# Pairing a minibinder with a strand of dTTP/UTP pyrophosphatase

An arginine in a surface loop marks one end of this binding site on the dTTP/UTP pyrophosphatase of Tissierellia. Beside it lie a strand with backbone groups available for pairing and a patch of leucines on nearby helices. The binder is a 63-residue minibinder. All structures and binding outcomes here are computed predictions of the interface, and none has been tested by experiment.

Target sequence: MIILGSSSPRRKDILDMMGVKFKVVKPIVDEDSIRAKFDIKNGNDKCELVKELSYSKLKSIEKDFSSDTILCADTLVFLGNEALGKPKDHEDAKRMLRELLGKTHEVITGFSIKRDGEVRTISVETKVKFRESSELISRLIEEYVESGESDGKAGAYGIQDSGALFVDSIDGDYYNVVGLPIDAVLGVLK

Starting binder sequence: SEREVLQEIIEKIEELIRAGEVVYAEIPIFRAPDGDNTVVFFVVKMKLSDGRTKVKVIPVTFN

In silico complex, binder last:
Amino acid sequence: MIILGSSSPRRKDILDMMGVKFKVVKPIVDEDSIRAKFDIKNGNDKCELVKELSYSKLKSIEKDFSSDTILCADTLVFLGNEALGKPKDHEDAKRMLRELLGKTHEVITGFSIKRDGEVRTISVETKVKFRESSELISRLIEEYVESGESDGKAGAYGIQDSGALFVDSIDGDYYNVVGLPIDAVLGVLK
Amino acid sequence: SEREVLQEIIEKIEELIRAGEVVYAEIPIFRAPDGDNTVVFFVVKMKLSDGRTKVKVIPVTFN
């Protein structure tokens, strides 16, 4: 049985699909404080940020589960060197989605696994291309945001739901874009 | 028609499966009105033999 240090419904769904038995524990981390310490200037900085976020989540709960396997993760969307976290409100969500149109952004998940007393922290990057701006896409953005589907998602969209309508293509790890890179996680748990 | 477009996508995927490049695929479909037209989004999700996933979203407008 794995301790999942994440309240993300999407990560719960991924673990369920993998056939993994798990218990959810909410990590206690001031993510904004951690992000504020990073000055993103290159790809390594992006990877280090998501690794630090996932690692901090694990450290916040590990003492209560000293003999358990623990999995924590954090997913951020990067447009160039700008990190796009969870939107603050619906106007912020629309701003994020419009900013991504016609561009390729990076979805980077950091995950930390503690197993048998040893912690491993790995980052996985997937590039996502959004379609060009149009009157149709602009209307779909407004509808998507006003429906609440953008809430709580890095970059204000999810590929599992109608957020797929904004995507032109993905080449890489689909589940990394959802929130947990299955193949990489299984490689560590093996 | 939608059926014809979907069939063409399926035939291309079947070729890739026969060639050993794709293991399986899923094609969720979403529809949105655009004036008097309907735009159909074919979300082609392919699991590749090397373990990667490739997604291509194909919008097609129907009157």

In the starting model, binder strand 4 runs along the target strand, with binder T53, V55 and V57 making backbone hydrogen bonds to target G172, I170 and D168, respectively. Binder strands 2 and 3 cover the leucine patch, formed by target L136, L140 and L165. Each variant is made from, and compared with, the best design so far, called the reference.

## The paired strand and the leucine patch

The predicted outcome of K54M is no real change in binding. Binder K54, on strand 4, only grazes target I170. Methionine also brushes target D171 and G172, but neither side chain makes substantial contact, which may explain the indifference. The starting design remains the reference.

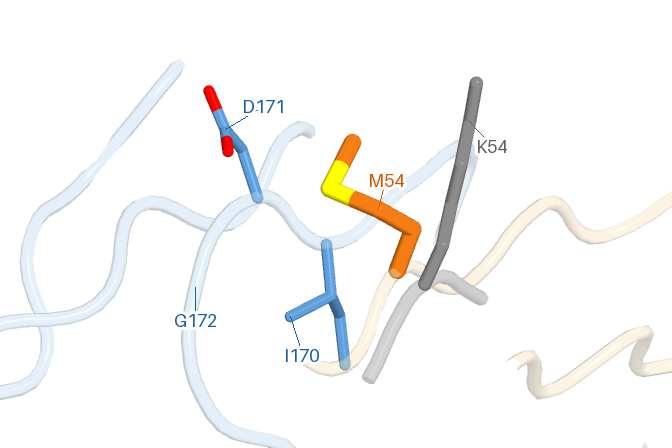
Binder K54M, with the old side chain in gray, the new one in orange, and target I170, D171 and G172 in blue. Throughout, dashed lines are the polar contacts of just the one model drawn; the discussion ignores those that don't recur across predictions.

Given F30Y, the variant is expected to surpass the reference in binding. On binder strand 2, both rings rest against target D161 and L165, so the contacts alone do not explain the gain. A hydroxyl may suit this border between a hydrophobic residue and a charged one. F30Y is carried forward.

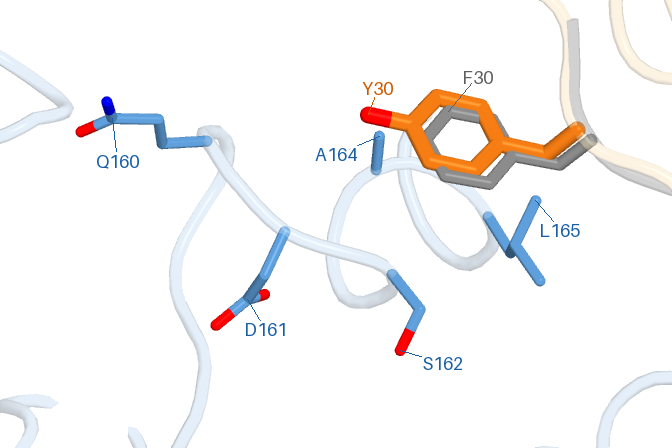
Binder F30Y beside target D161, S162 and L165.

Following A32Y, predicted affinity decreases. Binder A32, also on strand 2, sits against target L140. Tyrosine instead lies against target S162 and L165 and hydrogen bonds to the backbone of D161 and S162. Meanwhile, binder P33 loses its backbone hydrogen bond to target R139, and binder D34 leaves target L136. The large ring appears to make its contacts at the expense of its neighbors, and alanine stays.

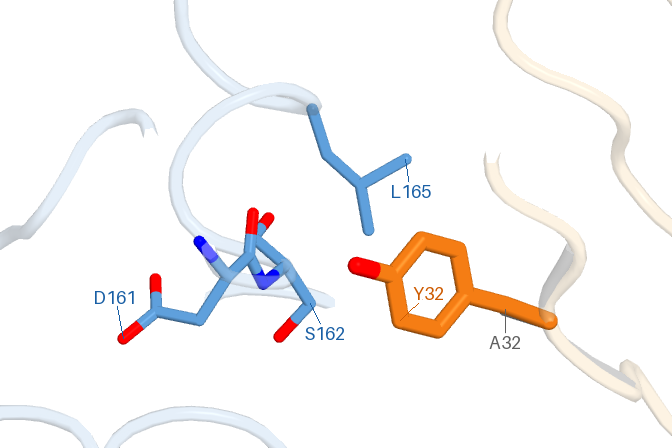
Binder A32Y near target D161, S162 and L165, with the old binder superimposed on the new pose.

Modelled binding strength for Y30K seems level with the reference. Lysine keeps the contact with target L165 but gives up the one with D161, forming no salt bridge despite their opposite charges. Lysine and tyrosine both carry a polar tip on a nonpolar body, which phenylalanine lacks, and this may matter more here than aromaticity. The reference keeps Y30.

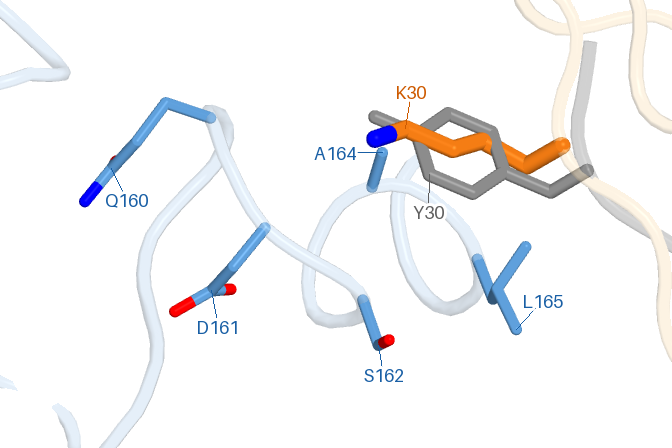
Binder Y30K with target D161, S162 and L165.

The V55L mutation is predicted to help. Binder V55 pairs with the backbone of target I170 and also packs against that residue. Leucine preserves both interactions and extends to target I159 and Y174, so its extra carbon probably fills this hydrophobic pocket more completely. V55L joins the reference.

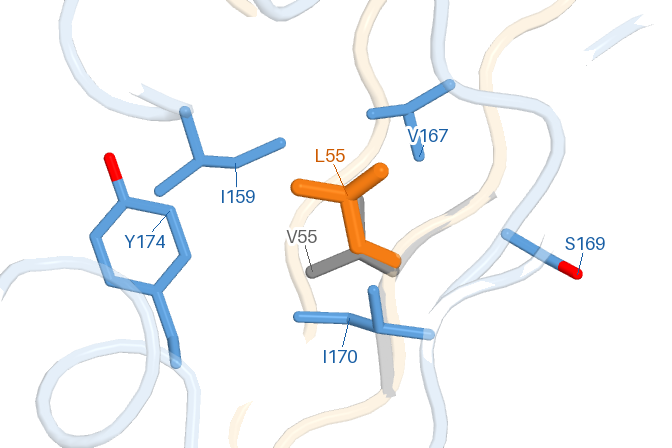
Binder V55L among target I159, I170 and Y174.

The computed affinity conferred by A32I exceeds that of the reference. Isoleucine keeps alanine's contact with target L140 and adds L165. Elsewhere, binder F41 gains contact with target L136, while binder K56 no longer rests against target D168. A moderately sized aliphatic group seems to fit the leucine patch without the disruption seen with tyrosine. A32I is retained.

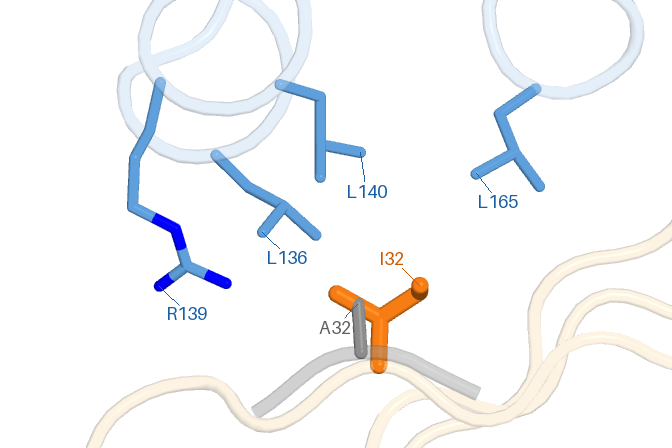
Binder A32I facing target L136, R139, L140 and L165.

## Around the target's tyrosines

The modelled outcome of T53F is essentially unchanged binding. In the reference, binder T53 lies against target Y174. Phenylalanine contacts both Y174 and Y175 and makes a backbone hydrogen bond with target G172. Added contacts therefore do not guarantee a better prediction, and threonine stays.

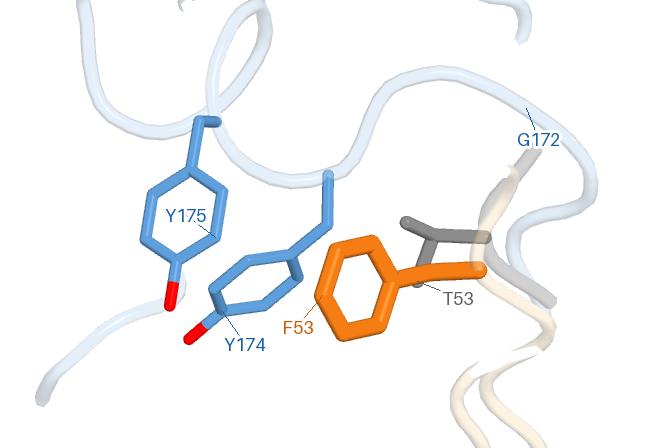
Binder T53F next to target G172, Y174 and Y175.

Given K54Y, the variant is expected to equal the reference in binding. Lysine skims target I170 and D171, and tyrosine only skims I170, so the ring apparently finds little to rest on. Binder K56 regains contact with target D168, while binder L55 loses target I159. The mutation is not kept.

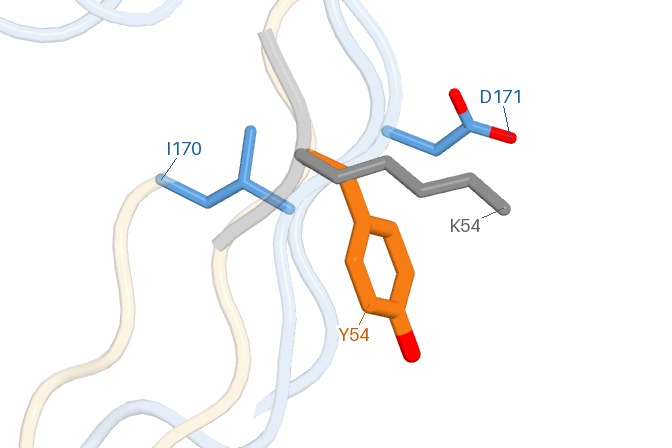
Binder K54Y near target I170 and D171.

Following L55D, predicted affinity falls sharply. Aspartate keeps the backbone pairing and contact with target I170 but reaches neither I159 nor Y174. Binder Y30 also loses contact with target S162, and new hydrogen bonds from binder T53 to the backbone of target G172 and Y174 do not compensate. The likely cost is an underfilled hydrophobic pocket holding a charge that is better solvated in water. Leucine remains.

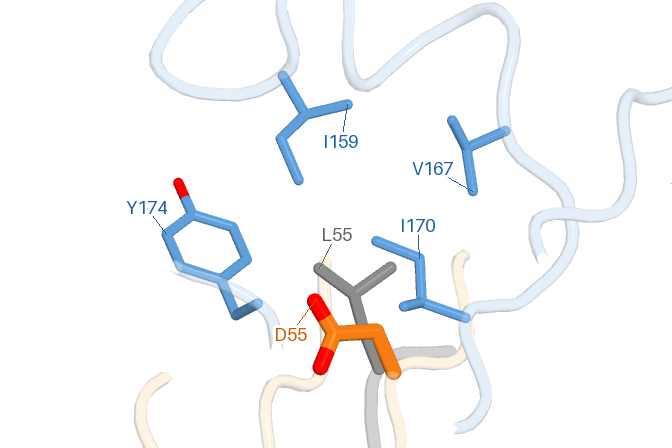
Binder L55D among target I159, V167, I170 and Y174.

Computed binding strength for G51P seems lower than for the reference. Binder G51 hardly meets target D183, whereas proline lies against it, and binder K56 regains target D168. These gains do not account for the decline. Proline restricts the backbone and has no amide hydrogen, either of which could disturb this end of strand 4. Glycine stays.

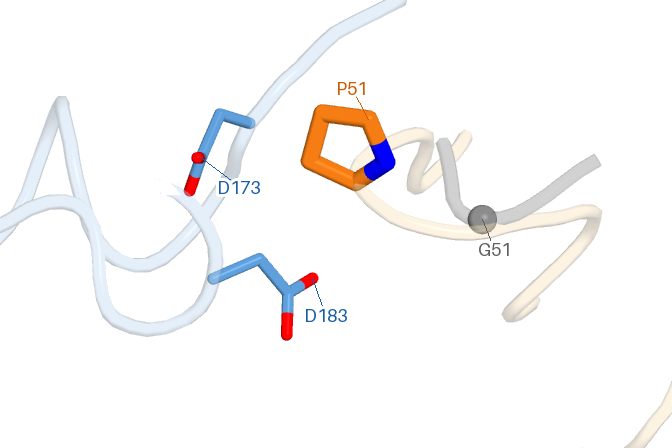
Binder G51P with target D173 and D183.

## From the leucine patch to the arginine loop

The I32V mutation seems to do little to predicted binding. Valine keeps the contact with target L140 but not L165, while binder K56 gains target D168 and binder L55 loses target I159. Because valine does about as well as isoleucine, the advantage over alanine may come from modest branched bulk more than from reaching L165. The reference keeps I32.

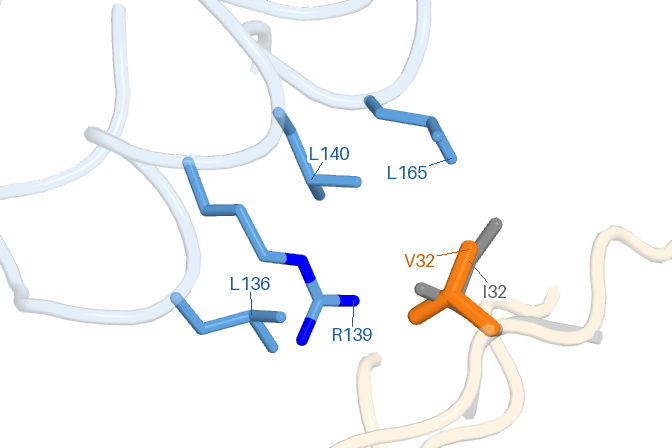
Binder I32V facing target L136, L140 and L165.

The predicted affinity conferred by P59N trails that of the reference by a wide margin. Binder P59 rests against target R131, the loop arginine, and asparagine replaces this packing with a hydrogen bond. Such a bond must compete with water, and it probably repays neither the lost ring contact nor the lost backbone rigidity. Proline is retained.

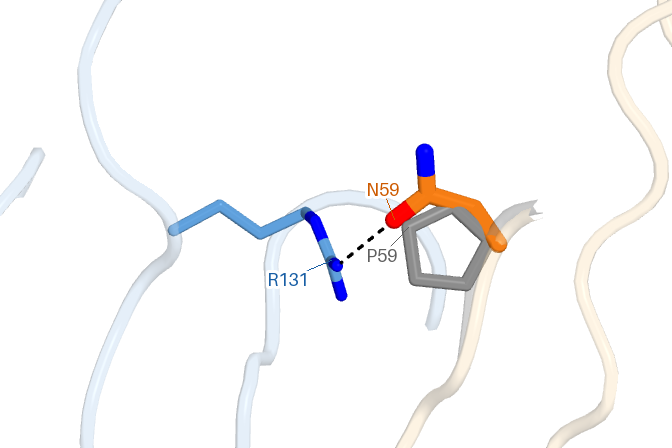
Binder P59N beside target R131.

## Along the paired strand

The computed outcome of V57Y is a large loss of binding. Binder V57 fits against target V167, while its backbone hydrogen bonds to target R131 and D168. The tyrosine variant cannot be placed reliably on the target, so its contacts are unknown. One plausible reading is that the ring is too large for a place where the backbones approach so closely. The reference is unchanged.

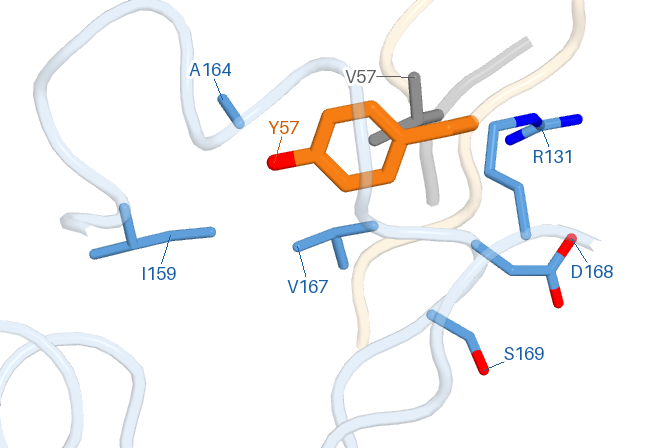
Binder V57Y with target R131, V167 and D168.

Given V57D, the variant is expected to fall far short of the reference in binding. Aspartate keeps both backbone hydrogen bonds, contacts target R131 and D168, and forms a salt bridge with R131. However, it loses target V167, and binder L55 loses target I159. The salt bridge apparently cannot offset trading hydrophobic packing for a charge near acidic D168. Together with V57Y, this suggests a need for a compact nonpolar side chain, and valine stays.

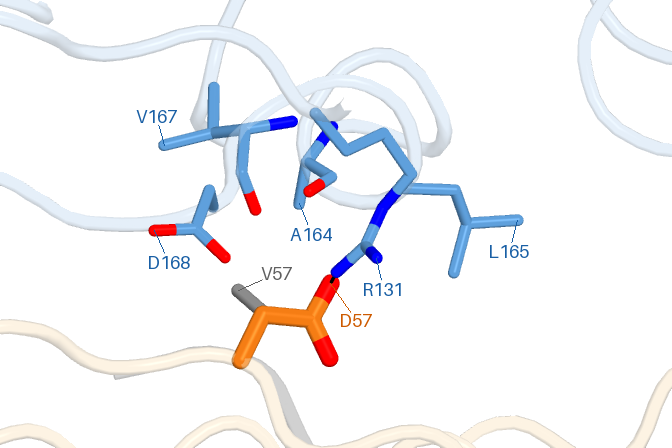
Binder V57D beside target R131, V167 and D168.

Following K54G, predicted affinity increases. Lysine makes only glancing contact with target I170 and D171, and glycine with I170 alone, but binder R52 gains a hydrogen bond to the backbone of target G172. Since methionine and tyrosine make no real difference here, removing the charge is unlikely to be the explanation. Glycine's flexibility may instead let the neighboring part of the strand settle against the target. K54G is carried forward.

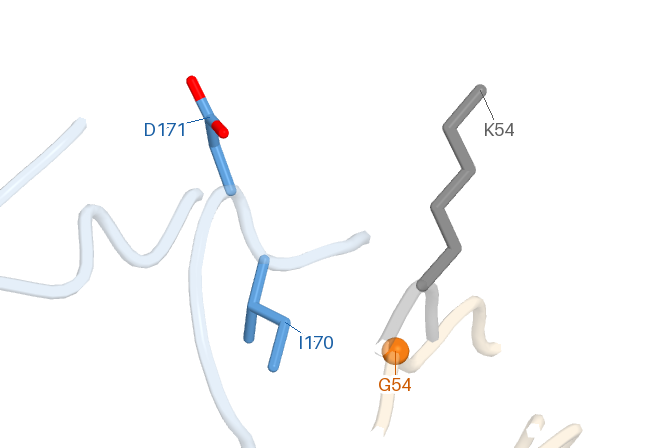
Binder K54G near target I170 and D171.

## The whole interface

The best design in the series is F30Y + A32I + K54G + V55L. It is predicted to bind far better than the starting design, and its interface is modelled with confidence.

Final binder sequence: SEREVLQEIIEKIEELIRAGEVVYAEIPIYRIPDGDNTVVFFVVKMKLSDGRTGLKVIPVTFN

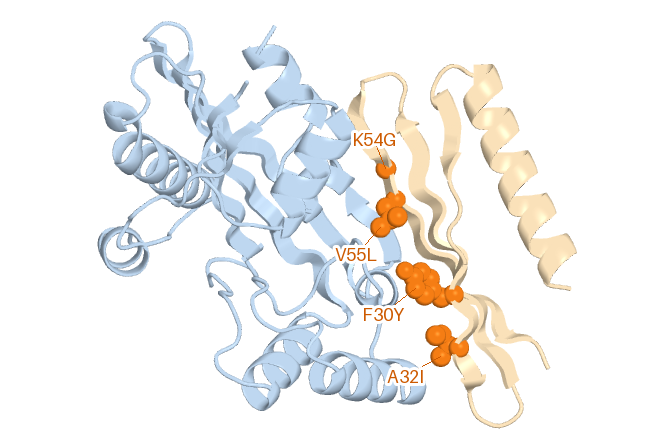
The final complex, with the target in pale blue, the binder in pale orange, and the side chains that differ from the start as orange spheres.

The predictions favor a binder strand that pairs with the target backbone from D168 to Y174 and carries well-fitted nonpolar side chains. Leucine is preferred at binder position 55, facing target I159, I170 and Y174, as are valine at 57 against target V167 and proline at 59 against target R131. Glycine does best of the residues tried at binder positions 51 and 54, while position 53 accepts threonine or phenylalanine.

Over the target's leucine patch, where binder V39 and F41 also make contact but are not varied, the predictions favor a branched aliphatic residue at binder position 32 and tyrosine or lysine at 30. They disfavor a bulky tyrosine at binder position 32 or 57, aspartate at 55 or 57, asparagine at 59 and proline at 51. Above all, they argue against giving up snug nonpolar packing along the paired strand in exchange for a hydrogen bond or salt bridge.